# Changing a minibinder against a Rugamonas DUF3297 family protein

The target was a DUF3297 family protein from Rugamonas, possibly a single domain of it. All structures and effects on binding described here are computed estimates, and none was measured.

Target sequence: MNDTSTLPPLPDRLSVDPRSPFHNVDVLQNDIGIKINDKERRDVEEYCVSEGWIKVAAGKTLDRKGRPMLIKLTGRVEVFYK

Starting binder, 80 residues: SKMTVEEIIEAVEKIMEKYPNEPEVYENFLFSDDIRLSIEKVGGTWYFGLRKDGRLVGFSASNDVDEFLKKLREALEKYQ

This is the structural model for those sequences.
């Protein structure tokens, strides 16, 4: 049985949406910090480091599953475990 | 009209007991005037999303029920 205490490497792209192909439960079980243009954001729904963007809620409206419409913000993205 | 932290935890526990073998579960709760909680089960993993005015302010995913409930309680207590 493998050791489960090791943190997985942070992926290039990650989504909090469990139906996204970029969802990763092993990573998301940990606290993750995300910066764009040297400013930390705490409301990030998805990021991509190599493409340089994050996605955040576009407004207050949520669909029936409680998920917002998203807007892409471009910039230099850094991610780290807290 | 708002649910307390304890009421939400109890409701989530009942959902987990009611649907132990369901592959997907979804529930949504109004925690306060501007804070909504989503609870999902997908692929054997439980997720919560806590959103204030649509913006994500709390999130966790866990396949351990006790750990999930602990994190959920901690997140809700920040906004009570």
């Amino acid at each position: 049985m493998n050791d489960t205490s090791t943190l997985p490497p942070l992926p290039d792209r990650l989504s909090v949406d469990p139906r996204s192909p970029f969802h990763n439960v092993d990573v998301l079980q940990n606290d993750i910090g995300i910066k764009i243009n040297d400013k930390e954001r705490r409301d990030v729904e998805e990021y991509c480091v190599s493409e340089g963007w994050i996605k955040v809620a576009a407004g207050k409206t949520l669909d029936r599953k409680g998920r917002p419409m998203l807007i892409k913000l471009t910039g230099r993205v850094e991610v780290f475990y807290k | 009209s708002k649910m307390t932290v304890e009421e939400i935890i109890e409701a989530v526990e009942k959902i987990m007991e009611k649907y132990p073998n369901e592959p997907e579960v979804y529930e949504n709760f109004l925690f306060s005037d501007d804070i909504r909680l989503s609870i999902e089960k997908v692929g054997g993993t439980w997720y919560f999303g806590l959103r204030k005015d649509g913006r994500l302010v709390g999130f966790s995913a866990s396949n351990d029920v006790d750990e999930f409930l602990k994190k959920l309680r901690e997140a809700l207590e920040k906004y009570q």

The starting design faced the target with four strands. Binder V42, T45, Y47, L56 and F59 lay against a largely nonpolar patch formed by target V16, P18, H23, V25 and L28. Binder Y26 met the target loop at R64 to G66. Salt bridges joined binder E24 to target R19, binder E40 to target R19 and R67, binder R51 to target E45, and binder R55 to target D43.

Each candidate was made from the baseline, the best design up to that point, and compared with it. Changes always refer to binder residues.

Candidate 1. In K2I+I15L+F59I+S60D, only F59, on strand 4, had held steady contacts, with target V16 and L28. The variant was a keeper, predicted to bind better, and became the baseline. The pose shifted: I59 lay against target L28 and Q29, and both its backbone and D60 hydrogen-bonded to Q29. Binder Y26 settled against target G66 and R67, while the salt bridges to target R19 disappeared. The smaller, branched isoleucine may have let strand 4 approach Q29, though no change was tested alone.

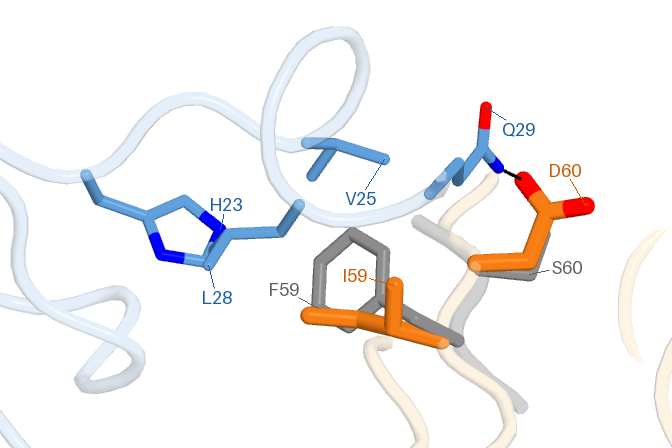
F59I and S60D near target H23, V25, L28 and Q29, with the old binder overlaid on the new pose, old side chains in gray, new ones in orange and target residues in blue. Only one of the repeated predictions is pictured each time, with dashes for its possible hydrogen bonds; the text follows the consensus of the predictions, so the two can differ.

Candidate 2. T4S+N63S altered two loop residues that had no steady contact with the target. The binder's predicted hold tightened, and this became the baseline. Neither serine gained a contact, so the interface offered no explanation.

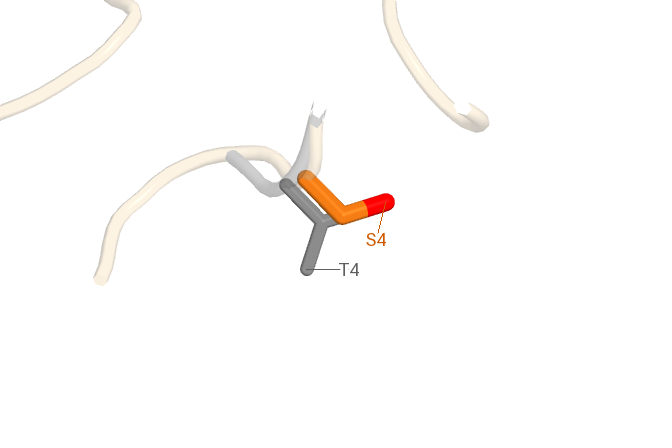
T4S, with no target residue close enough to draw.

Candidate 3. In E24D+R51E+I59R+D60E, E24 had grazed target R19, R51 had paired with target E45, and I59 and D60 had held the target's L28 and Q29 region. The computed verdict was strongly detrimental. No reliable pose emerged. Placing an acid opposite target E45 and a charge against nonpolar L28 were both plausible causes.

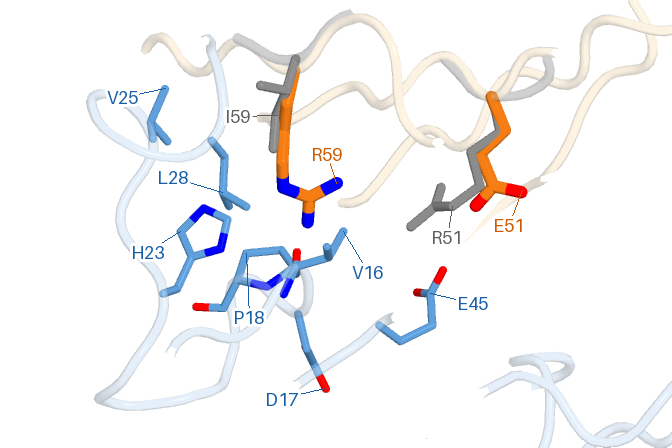
I59R and R51E overlaid on the baseline pose, near target V16, P18, L28 and E45.

Candidate 4. D33E+E40A changed a loop residue without steady contacts and E40 on strand 2, which had rested on target P18 and formed a salt bridge with R67, close to the like-charged D17. Predicted affinity fell steeply. A40 only brushed target P18, E33 brushed target K60, and binder L56 lost target V16. Alanine cannot offer arginine a polar partner, which probably mattered.

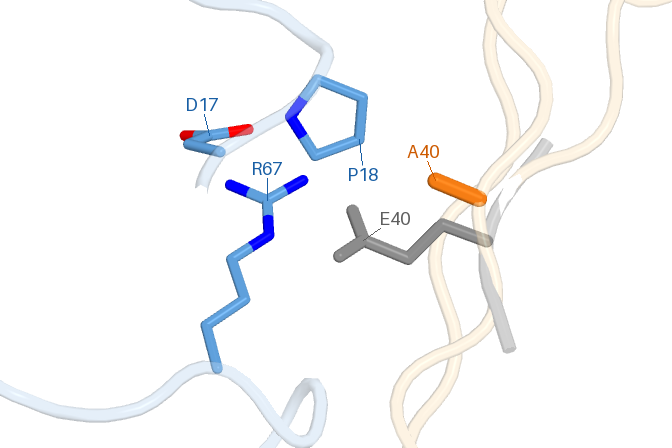
E40A beside target D17, P18 and R67.

Candidate 5. In E24Q+V42E+R55Q+I59E, E24 had grazed target R19, V42 had covered target P18 and R19, R55 had paired with target D31, and I59 had met target L28 and Q29. The variant seemed, by prediction, to bind far less strongly than the baseline. It could not be placed with confidence. Two nonpolar contact residues had become acids, which are costly to bury, and a salt-bridging charge had gone too.

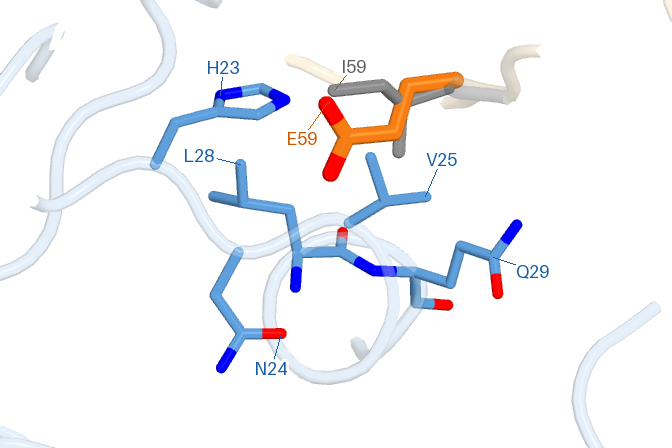
I59E overlaid on the baseline pose, near target H23, V25, L28 and Q29.

Candidate 6. R55K+L56M changed neighbors on strand 4. R55 had paired with target D31 and leaned on R42, while L56 had touched target V16 and L28. This variant was dropped, with much worse predicted binding. K55 kept the arginine's contacts, but M56 lost target L28. Binder V42 also left target P18, and the backbone bond from I59 to target Q29 vanished. Unbranched methionine may have filled leucine's place poorly.

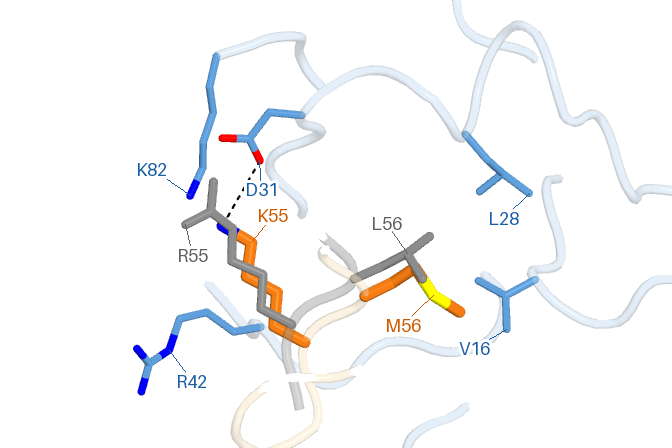
R55K and L56M among target V16, L28, D31, R42 and K82.

Candidate 7. E40Q+Y47L replaced the partner of target R67 and a strand 3 tyrosine that had lain across target P18 and V25. The modelled hold loosened greatly. No dependable pose was found. Aromatic rings stack well on proline, so losing the ring may have hurt, but its effect could not be separated from that of the lost charge.

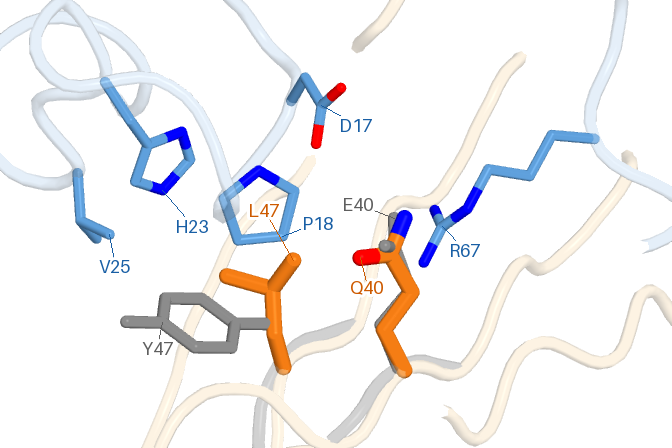
E40Q and Y47L overlaid on the baseline pose, near target P18, V25 and R67.

Candidate 8. In Y26F+L56M, Y26 on strand 1 had rested against target G66 and R67, and L56 against target V16 and L28. The prediction judged the pair highly detrimental. F26 kept both contacts, whereas M56 again lost target L28, binder V42 lost target P18, and binder Y47 lost target V25. The resemblance to candidate 6 cast suspicion on L56M without clearing Y26F.

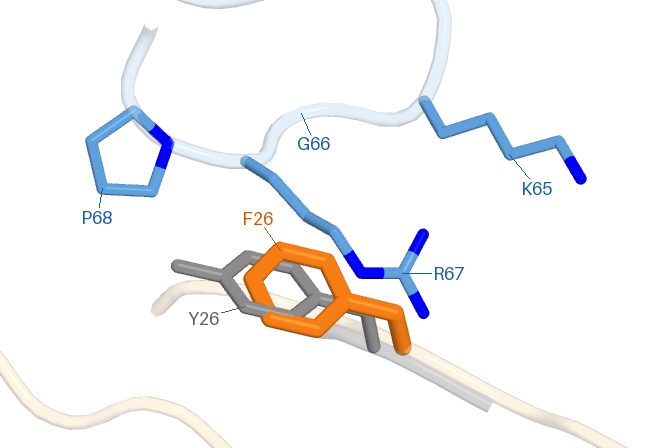
Y26F beside target K65, G66, R67 and P68.

Candidate 9. Y26F+E40M+Y47H+I59L changed one residue on each strand. Between them, Y26 and E40 had engaged target G66, R67 and P18, while Y47 had met P18 and V25, and I59 had met L28 and Q29. Computed affinity dropped sharply. Neither F26 nor M40 engaged target R67, H47 lost target V25, and L59 left target Q29 for H23, V25 and L28. A restored salt bridge from binder E24 to target R19 apparently could not offset these losses.

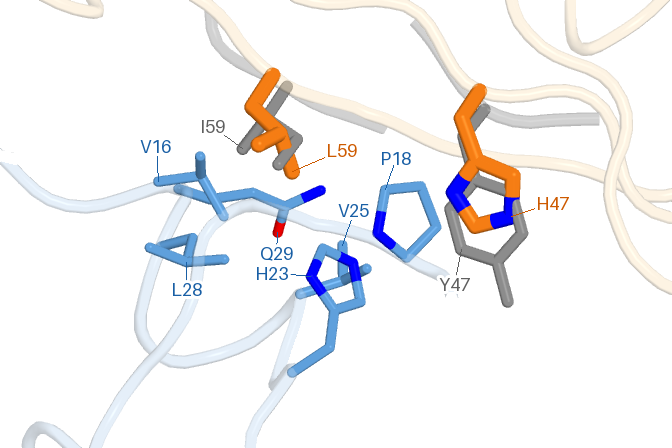
I59L and Y47H near target P18, H23, V25, L28 and Q29.

Candidate 10. In E24R+E40M+R51Q+D60E, E24 had grazed target R19, E40 and R51 had formed salt bridges with target R67 and E45, and D60 had bonded to target Q29. The variant appeared to bind far more weakly than the baseline in the model. It took a different pose, with R24 reaching target A57, G59 and P68. Both salt bridges and the bond from position 60 were gone, suggesting that these polar pairs had helped orient the binder.

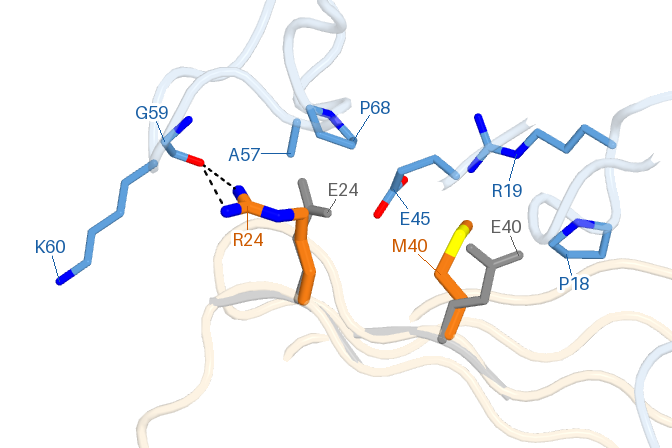
E24R and E40M near target P18, A57, G59 and P68, with the old binder overlaid on the new pose.

Candidate 11. Y26F+E40K+I59L+K78P changed two residues facing target R67, the isoleucine at target L28 and Q29, and a helix 2 lysine without steady contacts. This one was set aside, as it was predicted to bind much worse. Its placement was uncertain. Lysine would be expected to repel target R67, and proline could have disturbed the end of the helix.

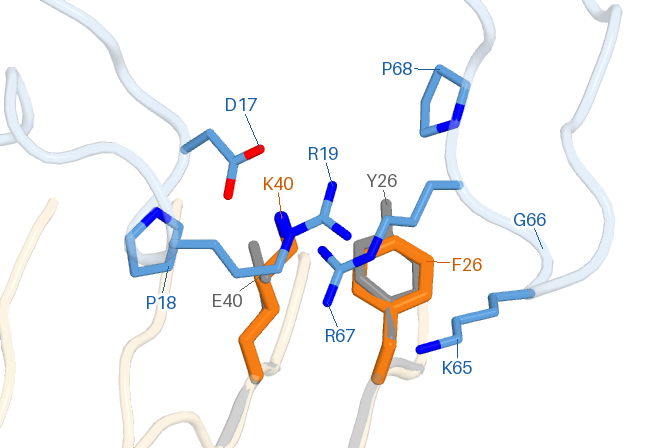
Y26F and E40K overlaid on the baseline pose, near target P18, G66 and R67.

Candidate 12. R55Y+I59L replaced the partner of target D31 and the residue that had held target L28 and Q29. The predicted grip weakened considerably. Y55 lay against target R42 and D43 with no salt bridge. As in candidate 9, L59 moved toward target H23 and V25 and lost the backbone bond to Q29, hinting that the position of the side chain's branch mattered.

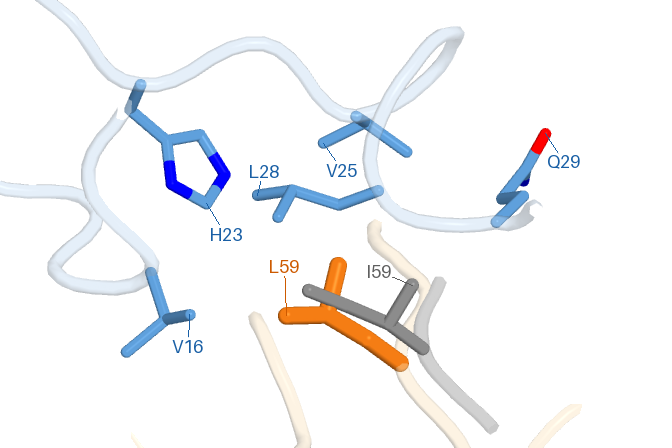
I59L near target V16, H23, V25, L28 and Q29.

Candidate 13. In D33E+A61K, D33 had made no steady contact, and A61 on strand 4 had only skimmed target V25. The computed verdict was beneficial, and the variant became the baseline. K61 now lay against target V25, while E33 made no steady contact. Lysine's long hydrocarbon stem may have covered the valine while leaving its charge in water. The presence of D33E here also made E40A the likelier cause of the loss in candidate 4.

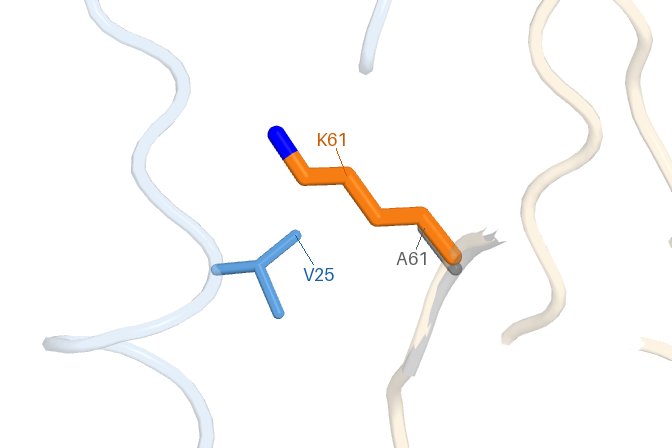
A61K beside target V25.

Candidate 14. P20G+P23D+E40N+Y79H changed three residues without steady contacts, along with E40 at target P18 and R67. Predicted affinity was roughly preserved, and the baseline stayed. N40 kept target P18 and hydrogen-bonded to R67. A neutral amide could apparently stand in for the salt bridge, perhaps helped by no longer having a like charge near target D17.

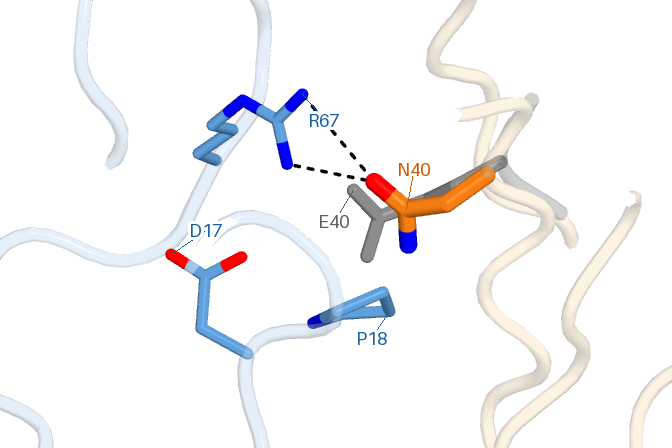
E40N beside target D17, P18 and R67.

Candidate 15. In E40P+G54E+L56D+K61V, E40 had paired with target R67, G54 had skimmed target R42, D43 and E45, L56 had covered target V16 and L28, and K61 had met target V25. Modelled binding seemed far weaker than the baseline's. No trustworthy pose resulted. Proline in a strand, an acid near other acids and a charge on the nonpolar patch could each have contributed.

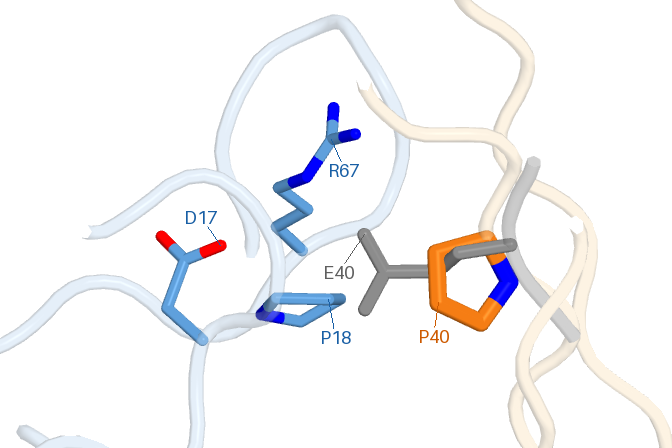
E40P overlaid on the baseline pose, near target D17, P18 and R67.

Candidate 16. E40S+V42E changed two strand 2 residues that had both rested on target P18, with E40 also reaching R67 and V42 reaching R19. The variant was discarded, with worse predicted binding, though the loss was milder than the earlier ones. S40 only grazed target P18, and E42 touched only target R19, forming no salt bridge. Uncovering the proline and losing R67 probably both counted.

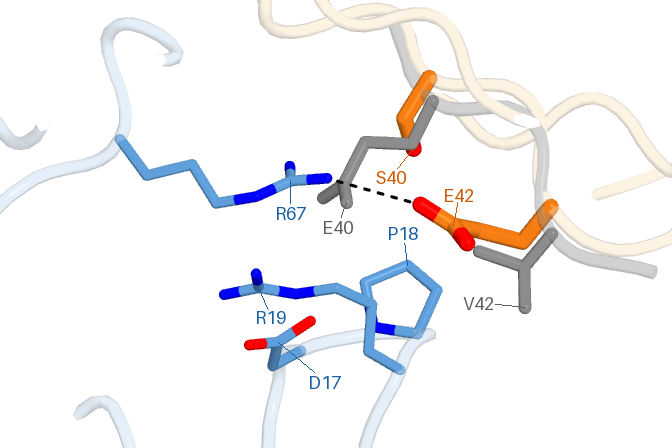
V42E and E40S near target D17, P18, R19 and R67.

Candidate 17. V65D+K70E altered two helix 2 residues with no steady target contacts. The predicted hold was essentially unchanged, so the baseline remained. Neither acid engaged the target, which fitted the result, although binder E24 came to rest against target R19.

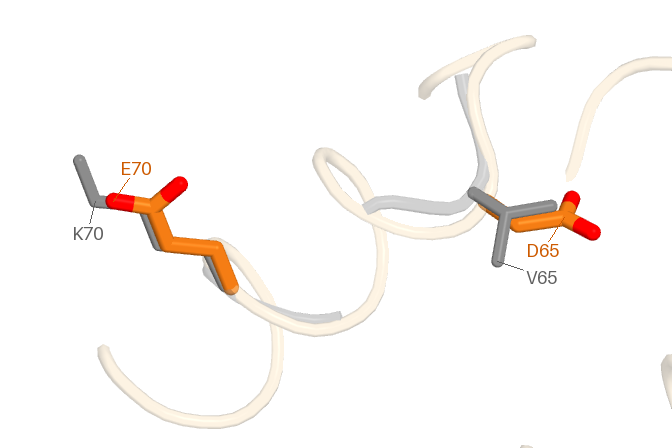
V65D and K70E, with no target residue close enough to draw.

Candidate 18. E40R+G54R replaced the partner of target R67 and the loop glycine that had skimmed target R42, D43 and E45. The modelled effect was severely detrimental. R54 gained a salt bridge with target D43 and a hydrogen bond to the backbone of target G59, but R40 put a positive charge beside target R67. That repulsion may have outweighed the gains, or the loop may have needed glycine's flexibility.

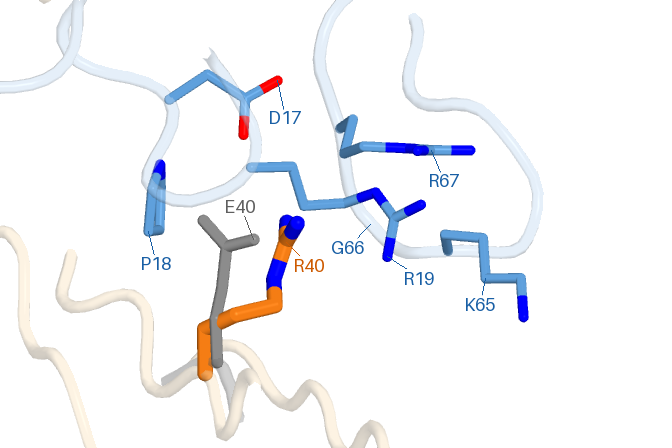
E40R near target D17, P18, R19 and R67.

Candidate 19. V12A+K70E changed one residue in each helix, neither in steady contact with the target. Computed affinity held about level, and the baseline was kept. The new side chains also stayed clear of the target, presumably leaving the interface undisturbed.

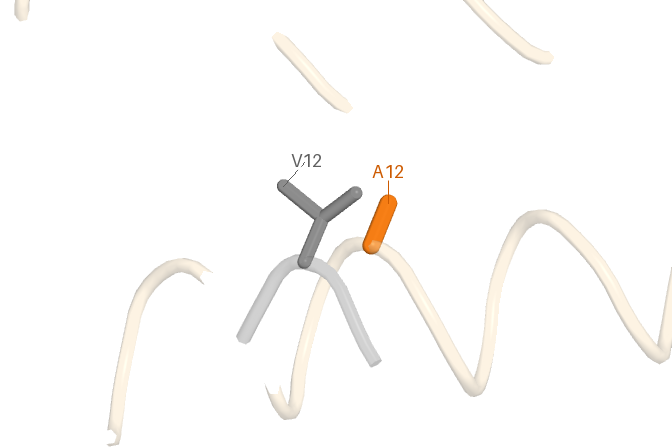
V12A, with no target residue close enough to draw.

The best design was candidate 13, which carried K2I+T4S+I15L+D33E+F59I+S60D+A61K+N63S. It had a confidently modelled interface and was predicted to bind far better than the start.

Final sequence: SIMSVEEIIEAVEKLMEKYPNEPEVYENFLFSEDIRLSIEKVGGTWYFGLRKDGRLVGIDKSSDVDEFLKKLREALEKYQ

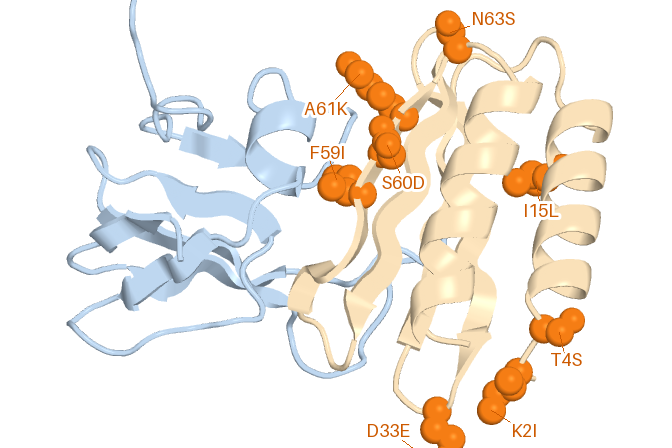
The final complex, with the target in pale blue, the binder in pale orange and the side chains that differ from the start as orange spheres.

For this target, the predictions favored close-fitting cover of the nonpolar patch. Binder V42 and Y47 sat over target P18, L56 spanned target V16 and L28, I59 met target L28 and Q29, and the long side chain of K61 reached target V25. Around these they favored specific polar partners: D60 and the backbone of I59 for target Q29, R51 for target E45, and glutamate or asparagine at binder position 40 for target R67. Binder Y26 also lay against target G66 and R67, and binder R55 against target R42.

The predictions disfavored variants that put charges at binder positions 42, 56 or 59, or that made position 40 positive, tiny or nonpolar. Even those containing the mild changes L56M, I59L or Y26F fared badly, while the changes in candidates 17 and 19, on the helices and away from the interface, made little difference. Because changes always came in groups, these preferences remain inferences about individual positions.